The site on this target poses a problem of mixed chemistry: lysines and arginines crowd around a few nonpolar side chains, and a binder has to accommodate both. The target is a MITD1 C-terminal phospholipase D-like domain-containing protein from Cyanophyceae, possibly a single domain of it, and the binder is a 65-residue minibinder. All structures and binding effects described here are predicted by computation, and none has been measured.

Target sequence: MLTEYALMPDIFDSSGYSSPEVCSIRMEYIKDVVLQEGLVRDLRNGEWRRYLAAKKDEDCWPSRSRELFKKLVKQNRLRPVPSVSDKPPSDAISWCHEAVASHAKDPLNGIITTQSVAAEFASTNIVSPIDKIYSATWWQDRSPSVRLHRKTDDYLRHLKLVFAQANSIMFIDPYIDPVKHNYREFYKLLVACRRELPPEIEIHLCHLDGIKPSQYKEDFERELSKTIQEAGLTVKVFIWNKFHDRYLISNVIGIKLSNGFDISKNSDEMTTWGRLGRDDRDDIQREFDPASQPNQRPYQFTVS

Starting binder sequence: MLEFEEDGFYLNGRYFTLEDFLNDDSPAGKELDDRLDLMELIEVQDEFDRRARSLFARLWRRFRR

In silico complex, binder last:
Amino acid sequence: MLTEYALMPDIFDSSGYSSPEVCSIRMEYIKDVVLQEGLVRDLRNGEWRRYLAAKKDEDCWPSRSRELFKKLVKQNRLRPVPSVSDKPPSDAISWCHEAVASHAKDPLNGIITTQSVAAEFASTNIVSPIDKIYSATWWQDRSPSVRLHRKTDDYLRHLKLVFAQANSIMFIDPYIDPVKHNYREFYKLLVACRRELPPEIEIHLCHLDGIKPSQYKEDFERELSKTIQEAGLTVKVFIWNKFHDRYLISNVIGIKLSNGFDISKNSDEMTTWGRLGRDDRDDIQREFDPASQPNQRPYQFTVS
Amino acid sequence: MLEFEEDGFYLNGRYFTLEDFLNDDSPAGKELDDRLDLMELIEVQDEFDRRARSLFARLWRRFRR
Repeated sequence: MLTEYALMPDIFDSSGYSSPEVCSIRMEYIKDVVLQEGLVRDLRNGEWRRYLAAKKDEDCWPSRSRELFKKLVKQNRLRPVPSVSDKPPSDAISWCHEAVASHAKDPLNGIITTQSVAAEFASTNIVSPIDKIYSATWWQDRSPSVRLHRKTDDYLRHLKLVFAQANSIMFIDPYIDPVKHNYREFYKLLVACRRELPPEIEIHLCHLDGIKPSQYKEDFERELSKTIQEAGLTVKVFIWNKFHDRYLISNVIGIKLSNGFDISKNSDEMTTWGRLGRDDRDDIQREFDPASQPNQRPYQFTVS
Repeated sequence: MLEFEEDGFYLNGRYFTLEDFLNDDSPAGKELDDRLDLMELIEVQDEFDRRARSLFARLWRRFRR
């Protein structure tokens, strides 16, 4: 669902294009794609962003290049990864070598350059010039939806980048219940959010007929409290009167789930996940924010 | 010159909140966007990522536009 690209520094500089206007058009396009569905790998543990910020004074950046860079920083799109090579990159070609080496250790969806840099990497399918991005198979294979098995491993594979990068994660599924057999592996999704600076985590569910909200609190504390504490997490739980849809909502991507976060014993059972548009993601975030719902007060508690 | 406070910062003596930094649509946010150099932008983001998880909530509000 969430994709990850490496952007080479040359794509921001209008001198690598036929005109500044072409550079601006390409930067606007990349911005629109990445801010909906992607991350940018911040190579060498953050050296990439600092190199670009310093390099812009020597380069010819149109305003659209500055805007792309600013949005990547402000919208939490830059994922730092460790350096691979010992020598600091000093130009777009050496940065592309770092990106390719980084891809070998932790696969990217693609590496985007200008034509002149891409020519030096013609043998590598993962590297593509921005002017011919539609010819890259990895760009053509992009889809707003995925088909996956109703198994925890499939969920984790598709949520890996979300759990690594998001600052806020909302699990929205009316039937989440830690004592139900089909939700017995849900704790594994919570554990996967473990990291040095973990996200804010919310669980949104509906109370079922005949079950008091206080019973859910007891069940969550009994079944999940040790797991949550050992993972270093704080989890807020919200119990609403009624809703039907299933979502994963984060600051980097929103996902609609056809069947929710439970698993099936039938190993062949499939489900469909779809990426939400940014406006719809924001609407859903507001719908499940108690501060935005003055006429409905969910029962809420914290497990830490 | 950046000088950091708990919930905001001074840029060359002018105070801006973290919401001003995250919300480009406000008059203060637009002024800040014009004034911040890209290195200063990185410095502001890095400082508040180190200090406070509540910055996550402010970043989230950016997407409601």

Round 1 substitutes L to F at position 38, in the binder's third helix. The leucine rests against target A53, K56, W61, F69 and K70. Against the target, the variant is predicted to perform on par with the starting design, which remains the best design so far. The phenylalanine keeps the same neighbors and also reaches target R66. This patch appears to have room for a larger hydrophobic group without rewarding it.

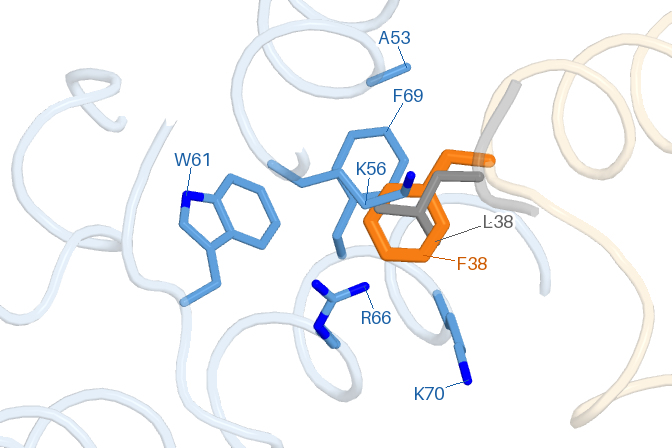
L to F at binder position 38, with target A53, K56, W61, R66, F69 and K70, showing the old side chain in gray, the new one in orange and the target's residues in blue. Here and below, any dashes link polar atoms that lie close in one sampled model; a bond that most other predictions lack is treated as absent in the text.

Round 2 combines F to I at position 21 with L to M at position 41. Binder F21, in the first helix, lies against target K74 and shares a backbone hydrogen bond with it, while L41, in the third, contacts target K70, V73 and K74. The variant is predicted to bind less tightly than the best design so far and is dropped. The methionine retains the leucine's partners, but the isoleucine only grazes K74. Losing an aromatic face against the lysine's aliphatic chain is a plausible cause, although neither substitution is tested alone.

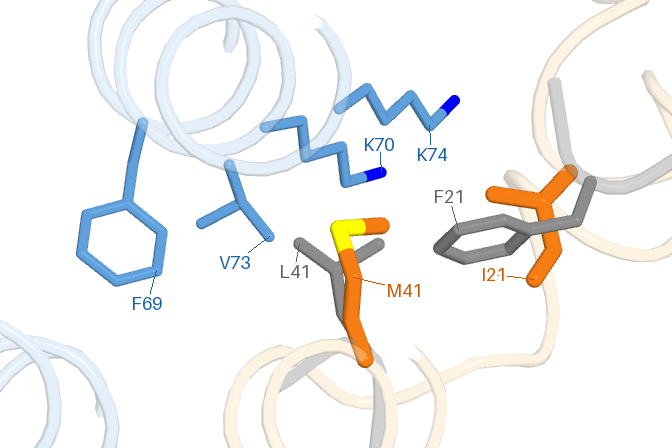
L to M at binder position 41 and F to I at position 21, with target F69, K70, V73 and K74.

Round 3 makes L to K at position 41 and D to N at position 46. Binder L41 sits on target K70, V73 and K74, and D46, in the same helix, forms salt bridges with target R49 and R50. The model indicates severely impaired binding, and the pair is discarded. No reliable bound structure emerges, so the explanation rests on general chemistry: one substitution puts a positive charge beside target lysines, and the other removes the charge that paired with the arginines. Either could be responsible.

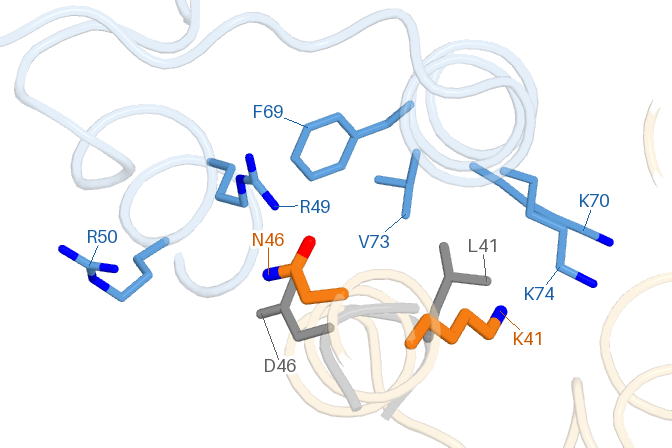
L to K at binder position 41 and D to N at position 46, with target R49, R50, F69, K70, V73 and K74.

Round 4 introduces D to N at position 49, A to V at position 57 and R to Y at position 61. Binder D49, in the third helix, only brushes target L197, and A57 and R61, in the fourth, have no persistent contact. Predicted binding after these substitutions is stronger, and the variant becomes the best design so far. The binder shifts on the target. Its N49 hydrogen-bonds to target N167, V57 rests on target N167 and S168, and Y61 lies against target N251 and Q285 while hydrogen-bonding to the backbone of S250 and N251. The gain probably comes from engaging this largely uncharged polar surface, but it cannot be assigned to one residue.

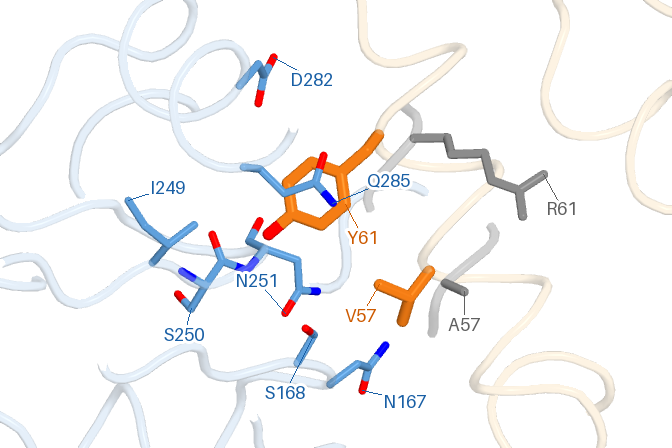
R to Y at binder position 61 and A to V at position 57, with target N167, S168, I249, S250, N251, D282 and Q285.

Round 5 applies L to F at position 38 to the updated design, where the leucine still contacts target A53, K56, W61, F69 and K70. The variant's computed performance matches that of the best design so far, and the leucine stays. The ring again adds target R66, which suggests that touching more residues is not in itself an advantage.

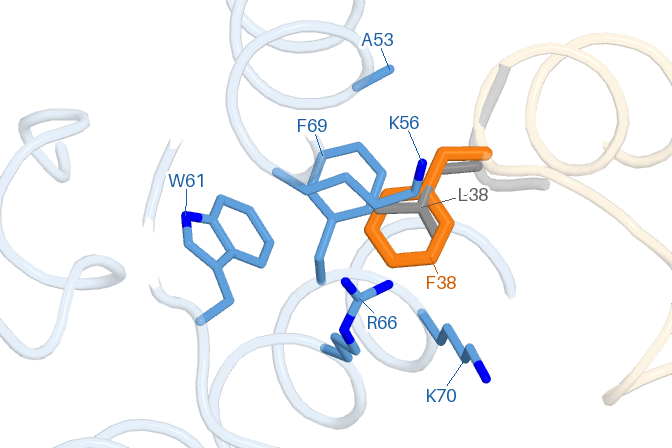
L to F at binder position 38, with target A53, K56, W61, R66, F69 and K70.

Round 6 pairs K to R at position 30 with L to F at position 38. Binder K30, in the second helix, makes no lasting contact, and L38 occupies its usual patch. This variant is expected to bind about as tightly as the best design so far and is not retained. The arginine also stays off the target, and the phenylalanine behaves as before, consistent with two conservative changes having little effect.

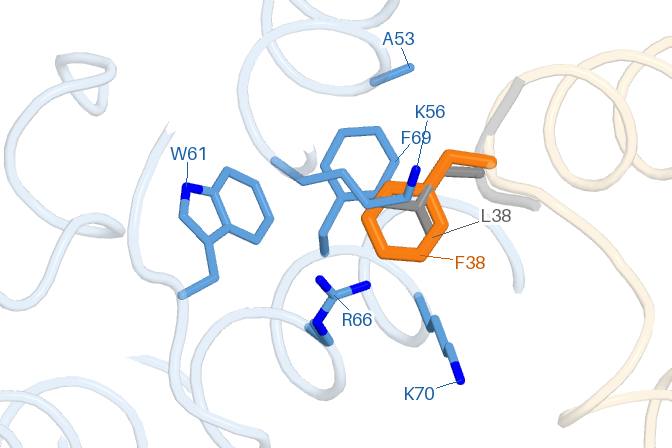
L to F at binder position 38, shown among target A53, K56, W61, R66, F69 and K70.

Round 7 makes L to D at position 38 and Y to R at position 61. Binder L38 covers the patch around target W61 and F69, and binder Y61 engages target S250, N251 and Q285. The model reports greatly impaired binding relative to the best design so far, which stands. The aspartate forms a salt bridge with target K56 but loses target W61 and K70. The arginine pairs with target E202 but gives up the backbone hydrogen bonds. The new ion pairs apparently cannot repay the lost contacts and the cost of stripping water from a carboxylate on a nonpolar patch.

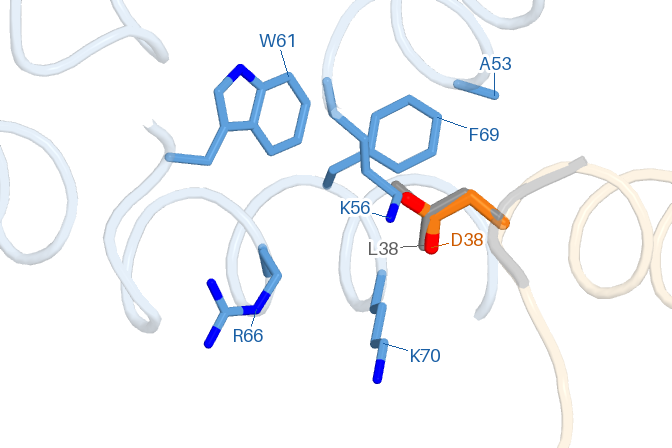
L to D at binder position 38, with target A53, K56, W61, R66, F69 and K70.

Round 8 combines L to A at position 38, M to D at position 39 and R to E at position 64. Binder L38 fills the same patch, and M39 leans on target R50 and A53. Binder R64, in the terminal loop, forms salt bridges with target D279 and D282 while lying near the like charges of R278 and R281. Predicted binding is much weaker, and all three substitutions are dropped. The alanine reaches only target A53, the aspartate makes scant contact, and the glutamate moves to target Q75 instead of pairing with the arginines. Lost hydrophobic packing in the third helix is a likely contributor, as are the lost salt bridges.

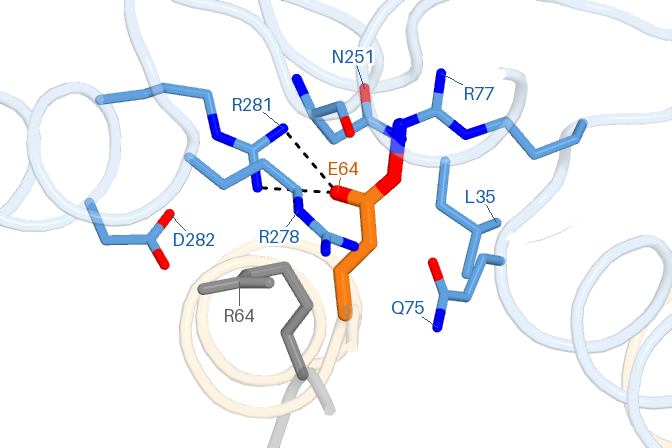
R to E at binder position 64, with target Q75, N251, R278, R281 and D282 among the residues drawn.

Round 9 substitutes F to Y at positions 21 and 56. Binder F21 rests on target K74 with a backbone hydrogen bond, and F56, in the fourth helix, only skims that lysine. The variant is predicted to outperform the best design so far and replaces it. Binder Y21 preserves the earlier contacts, while Y56 hydrogen-bonds to the backbone of target K74 and touches target N167. The hydroxyl at position 56 is the more evident explanation, though its effect is not isolated.

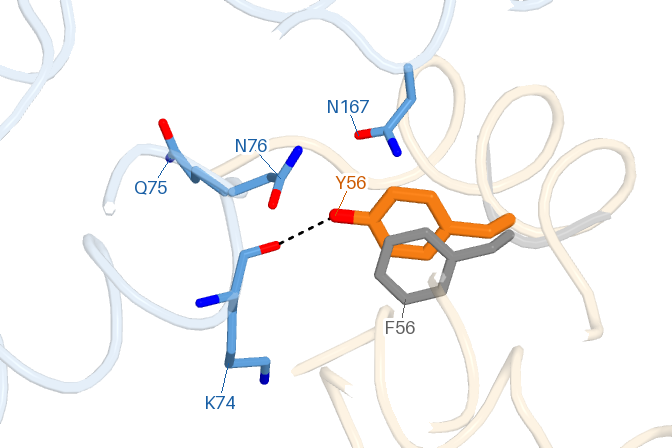
F to Y at binder position 56, with target K74, Q75, N76 and N167.

Round 10 makes Y to W at position 61. The tyrosine now contacts target N251, R281 and Q285 and hydrogen-bonds to the backbone of S250 and N251. The variant is predicted to bind more tightly than the best design so far and is carried forward. The tryptophan trades those hydrogen bonds for one to target S168 and extends its packing to S168, I249 and S250. As the only substitution, it accounts for the gain, probably because the broad indole covers this surface more fully while still offering a hydrogen-bond donor.

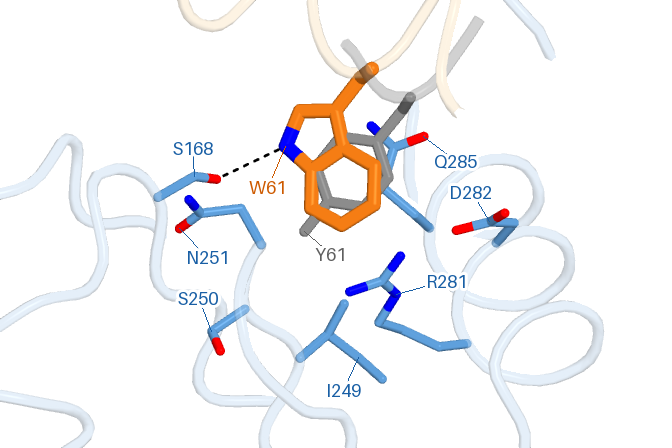
Y to W at binder position 61, with target S168, I249, S250, N251, R281, D282 and Q285.

Round 11 introduces E to A at position 47 and R to I at position 53. Binder E47, in the third helix, has no stable contact. Binder R53, in the fourth, touches target N167 and hydrogen-bonds to the backbone of P198, but lies close to target R195. The model indicates improved binding, making this the best design so far. The alanine stays clear of the target, and the isoleucine keeps only the N167 contact. Elsewhere, binder Q45 and S54 gain hydrogen bonds to target N76 and E200, respectively. Relief of repulsion from R195 may outweigh the lost backbone bond, although position 47 could also contribute.

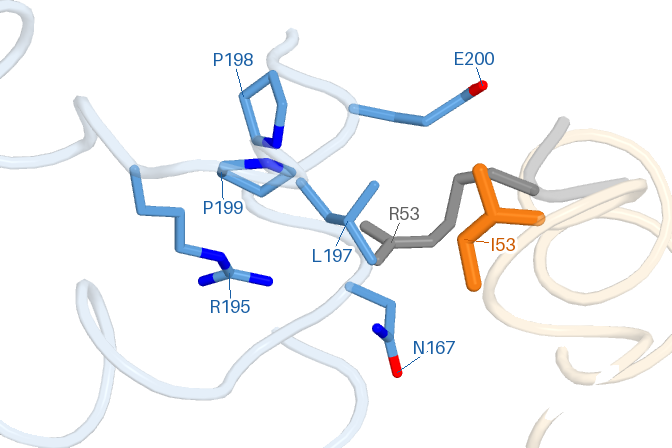
R to I at binder position 53, with target N167, R195, L197, P198, P199 and E200.

Round 12 makes D to E at position 46 and S to E at position 54. Binder D46 bridges target R49 and R50, and S54, in the fourth helix, hydrogen-bonds to target E200. Computed binding is weaker than for the best design so far, and neither substitution is kept. The longer E46 pairs only with R50, while E54 gains a salt bridge to target K236 but sits against the like charge of E200. Both poorer geometry at the arginines and repulsion between carboxylates could explain the decline.

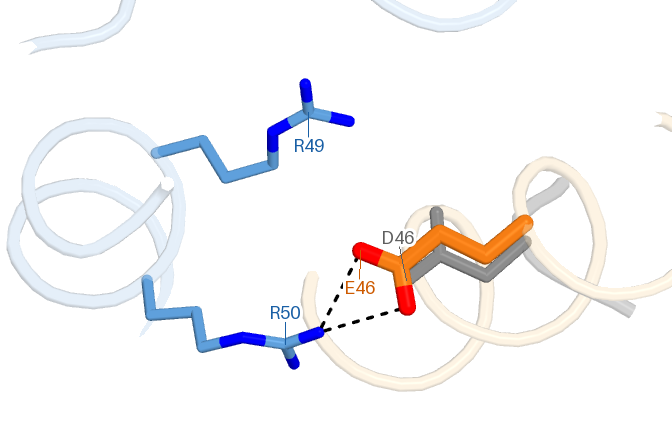
D to E at binder position 46, with target R49 and R50.

Round 13 combines L to S at position 38 with R to H at position 64. Binder L38 contacts target A53, K56, W61, F69 and K70, and R64 touches target D282 near R278 and R281. The variant is predicted to perform far worse than the best design so far and is set aside. The serine hydrogen-bonds to target K56 but no longer reaches W61, F69 or K70, and the histidine has no consistent partner. As in rounds 7 and 8, uncovering the aromatic patch is a likely cause.

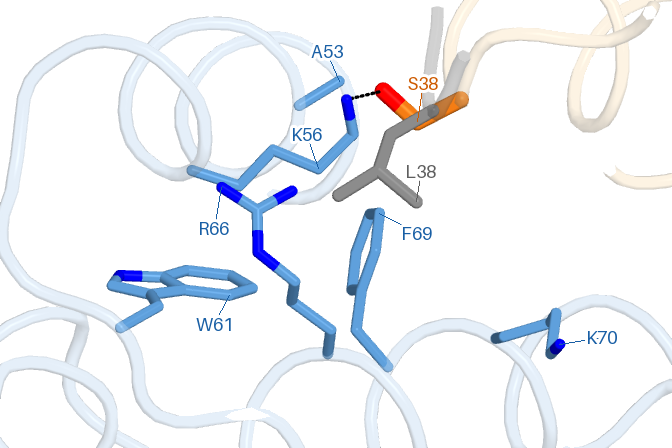
L to S at binder position 38, with target A53, K56, W61, R66, F69 and K70.

Round 14 makes Y to F at position 21, L to A at position 38 and S to D at position 54. Binder Y21 lies on target K74, L38 covers the aromatic patch, and S54 hydrogen-bonds to target E200. The variant is expected to bind far less tightly than the best design so far and is dropped. The phenylalanine keeps the K74 contacts, but the alanine retains only target A53, and the aspartate pairs with target K236 at the price of approaching E200. The truncation at position 38 probably matters most, since the acid at position 54 in round 12 accompanies a smaller decline.

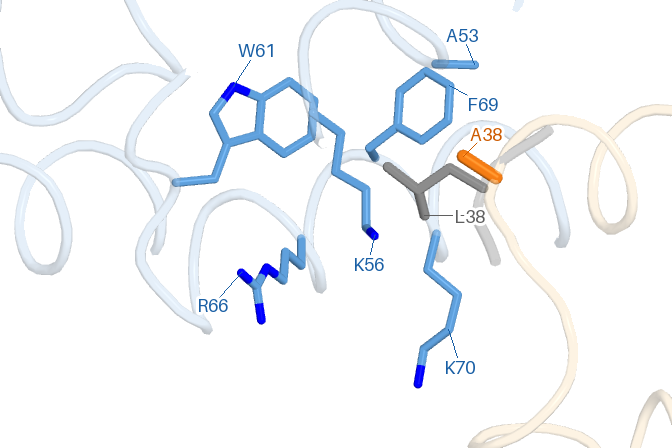
L to A at binder position 38, with target A53, K56, W61, R66, F69 and K70.

The best design overall comes from round 11 and carries the substitutions of rounds 4, 9, 10 and 11. Its interface is modelled with confidence, and it is predicted to bind far better than the starting design.

Final binder sequence: MLEFEEDGFYLNGRYFTLEDYLNDDSPAGKELDDRLDLMELIEVQDAFNRRAISLYVRLWWRFRR

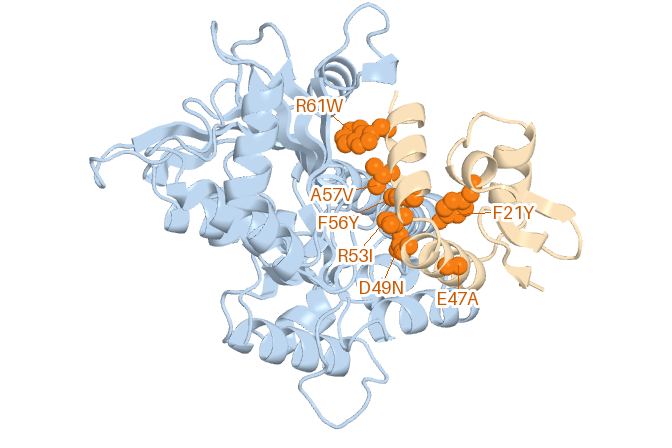
The whole final complex, with the target in pale blue, the binder in pale orange and the side chains that differ from the start as orange spheres.

The predictions favor a hydrophobic face on the binder's third helix, formed by L38, M39, L41 and I42 and bordered by D46, which pairs with target R49 and R50. Position 38 calls for a large nonpolar side chain against target W61 and F69, with leucine and phenylalanine serving equally. Every variant with alanine, serine or aspartate there fares far worse, although each carries other substitutions. Around target K70 and K74, the favored design keeps an aromatic ring at binder position 21 and the acids D24 and D33.

On the fourth helix, the best-isolated preference is for tryptophan over tyrosine at position 61. The predictions also favor, as parts of combined substitutions, tyrosine at 56, valine at 57 and isoleucine at 53, with asparagine at 49 just before them. They argue against an acid at position 54 beside target E200, a positive charge at 41 or 53 near the target's basic residues, and neutralizing or lengthening D46, though none of these is tested alone. Above all, they disfavor giving up hydrophobic packing at position 38 in exchange for a salt bridge or hydrogen bond.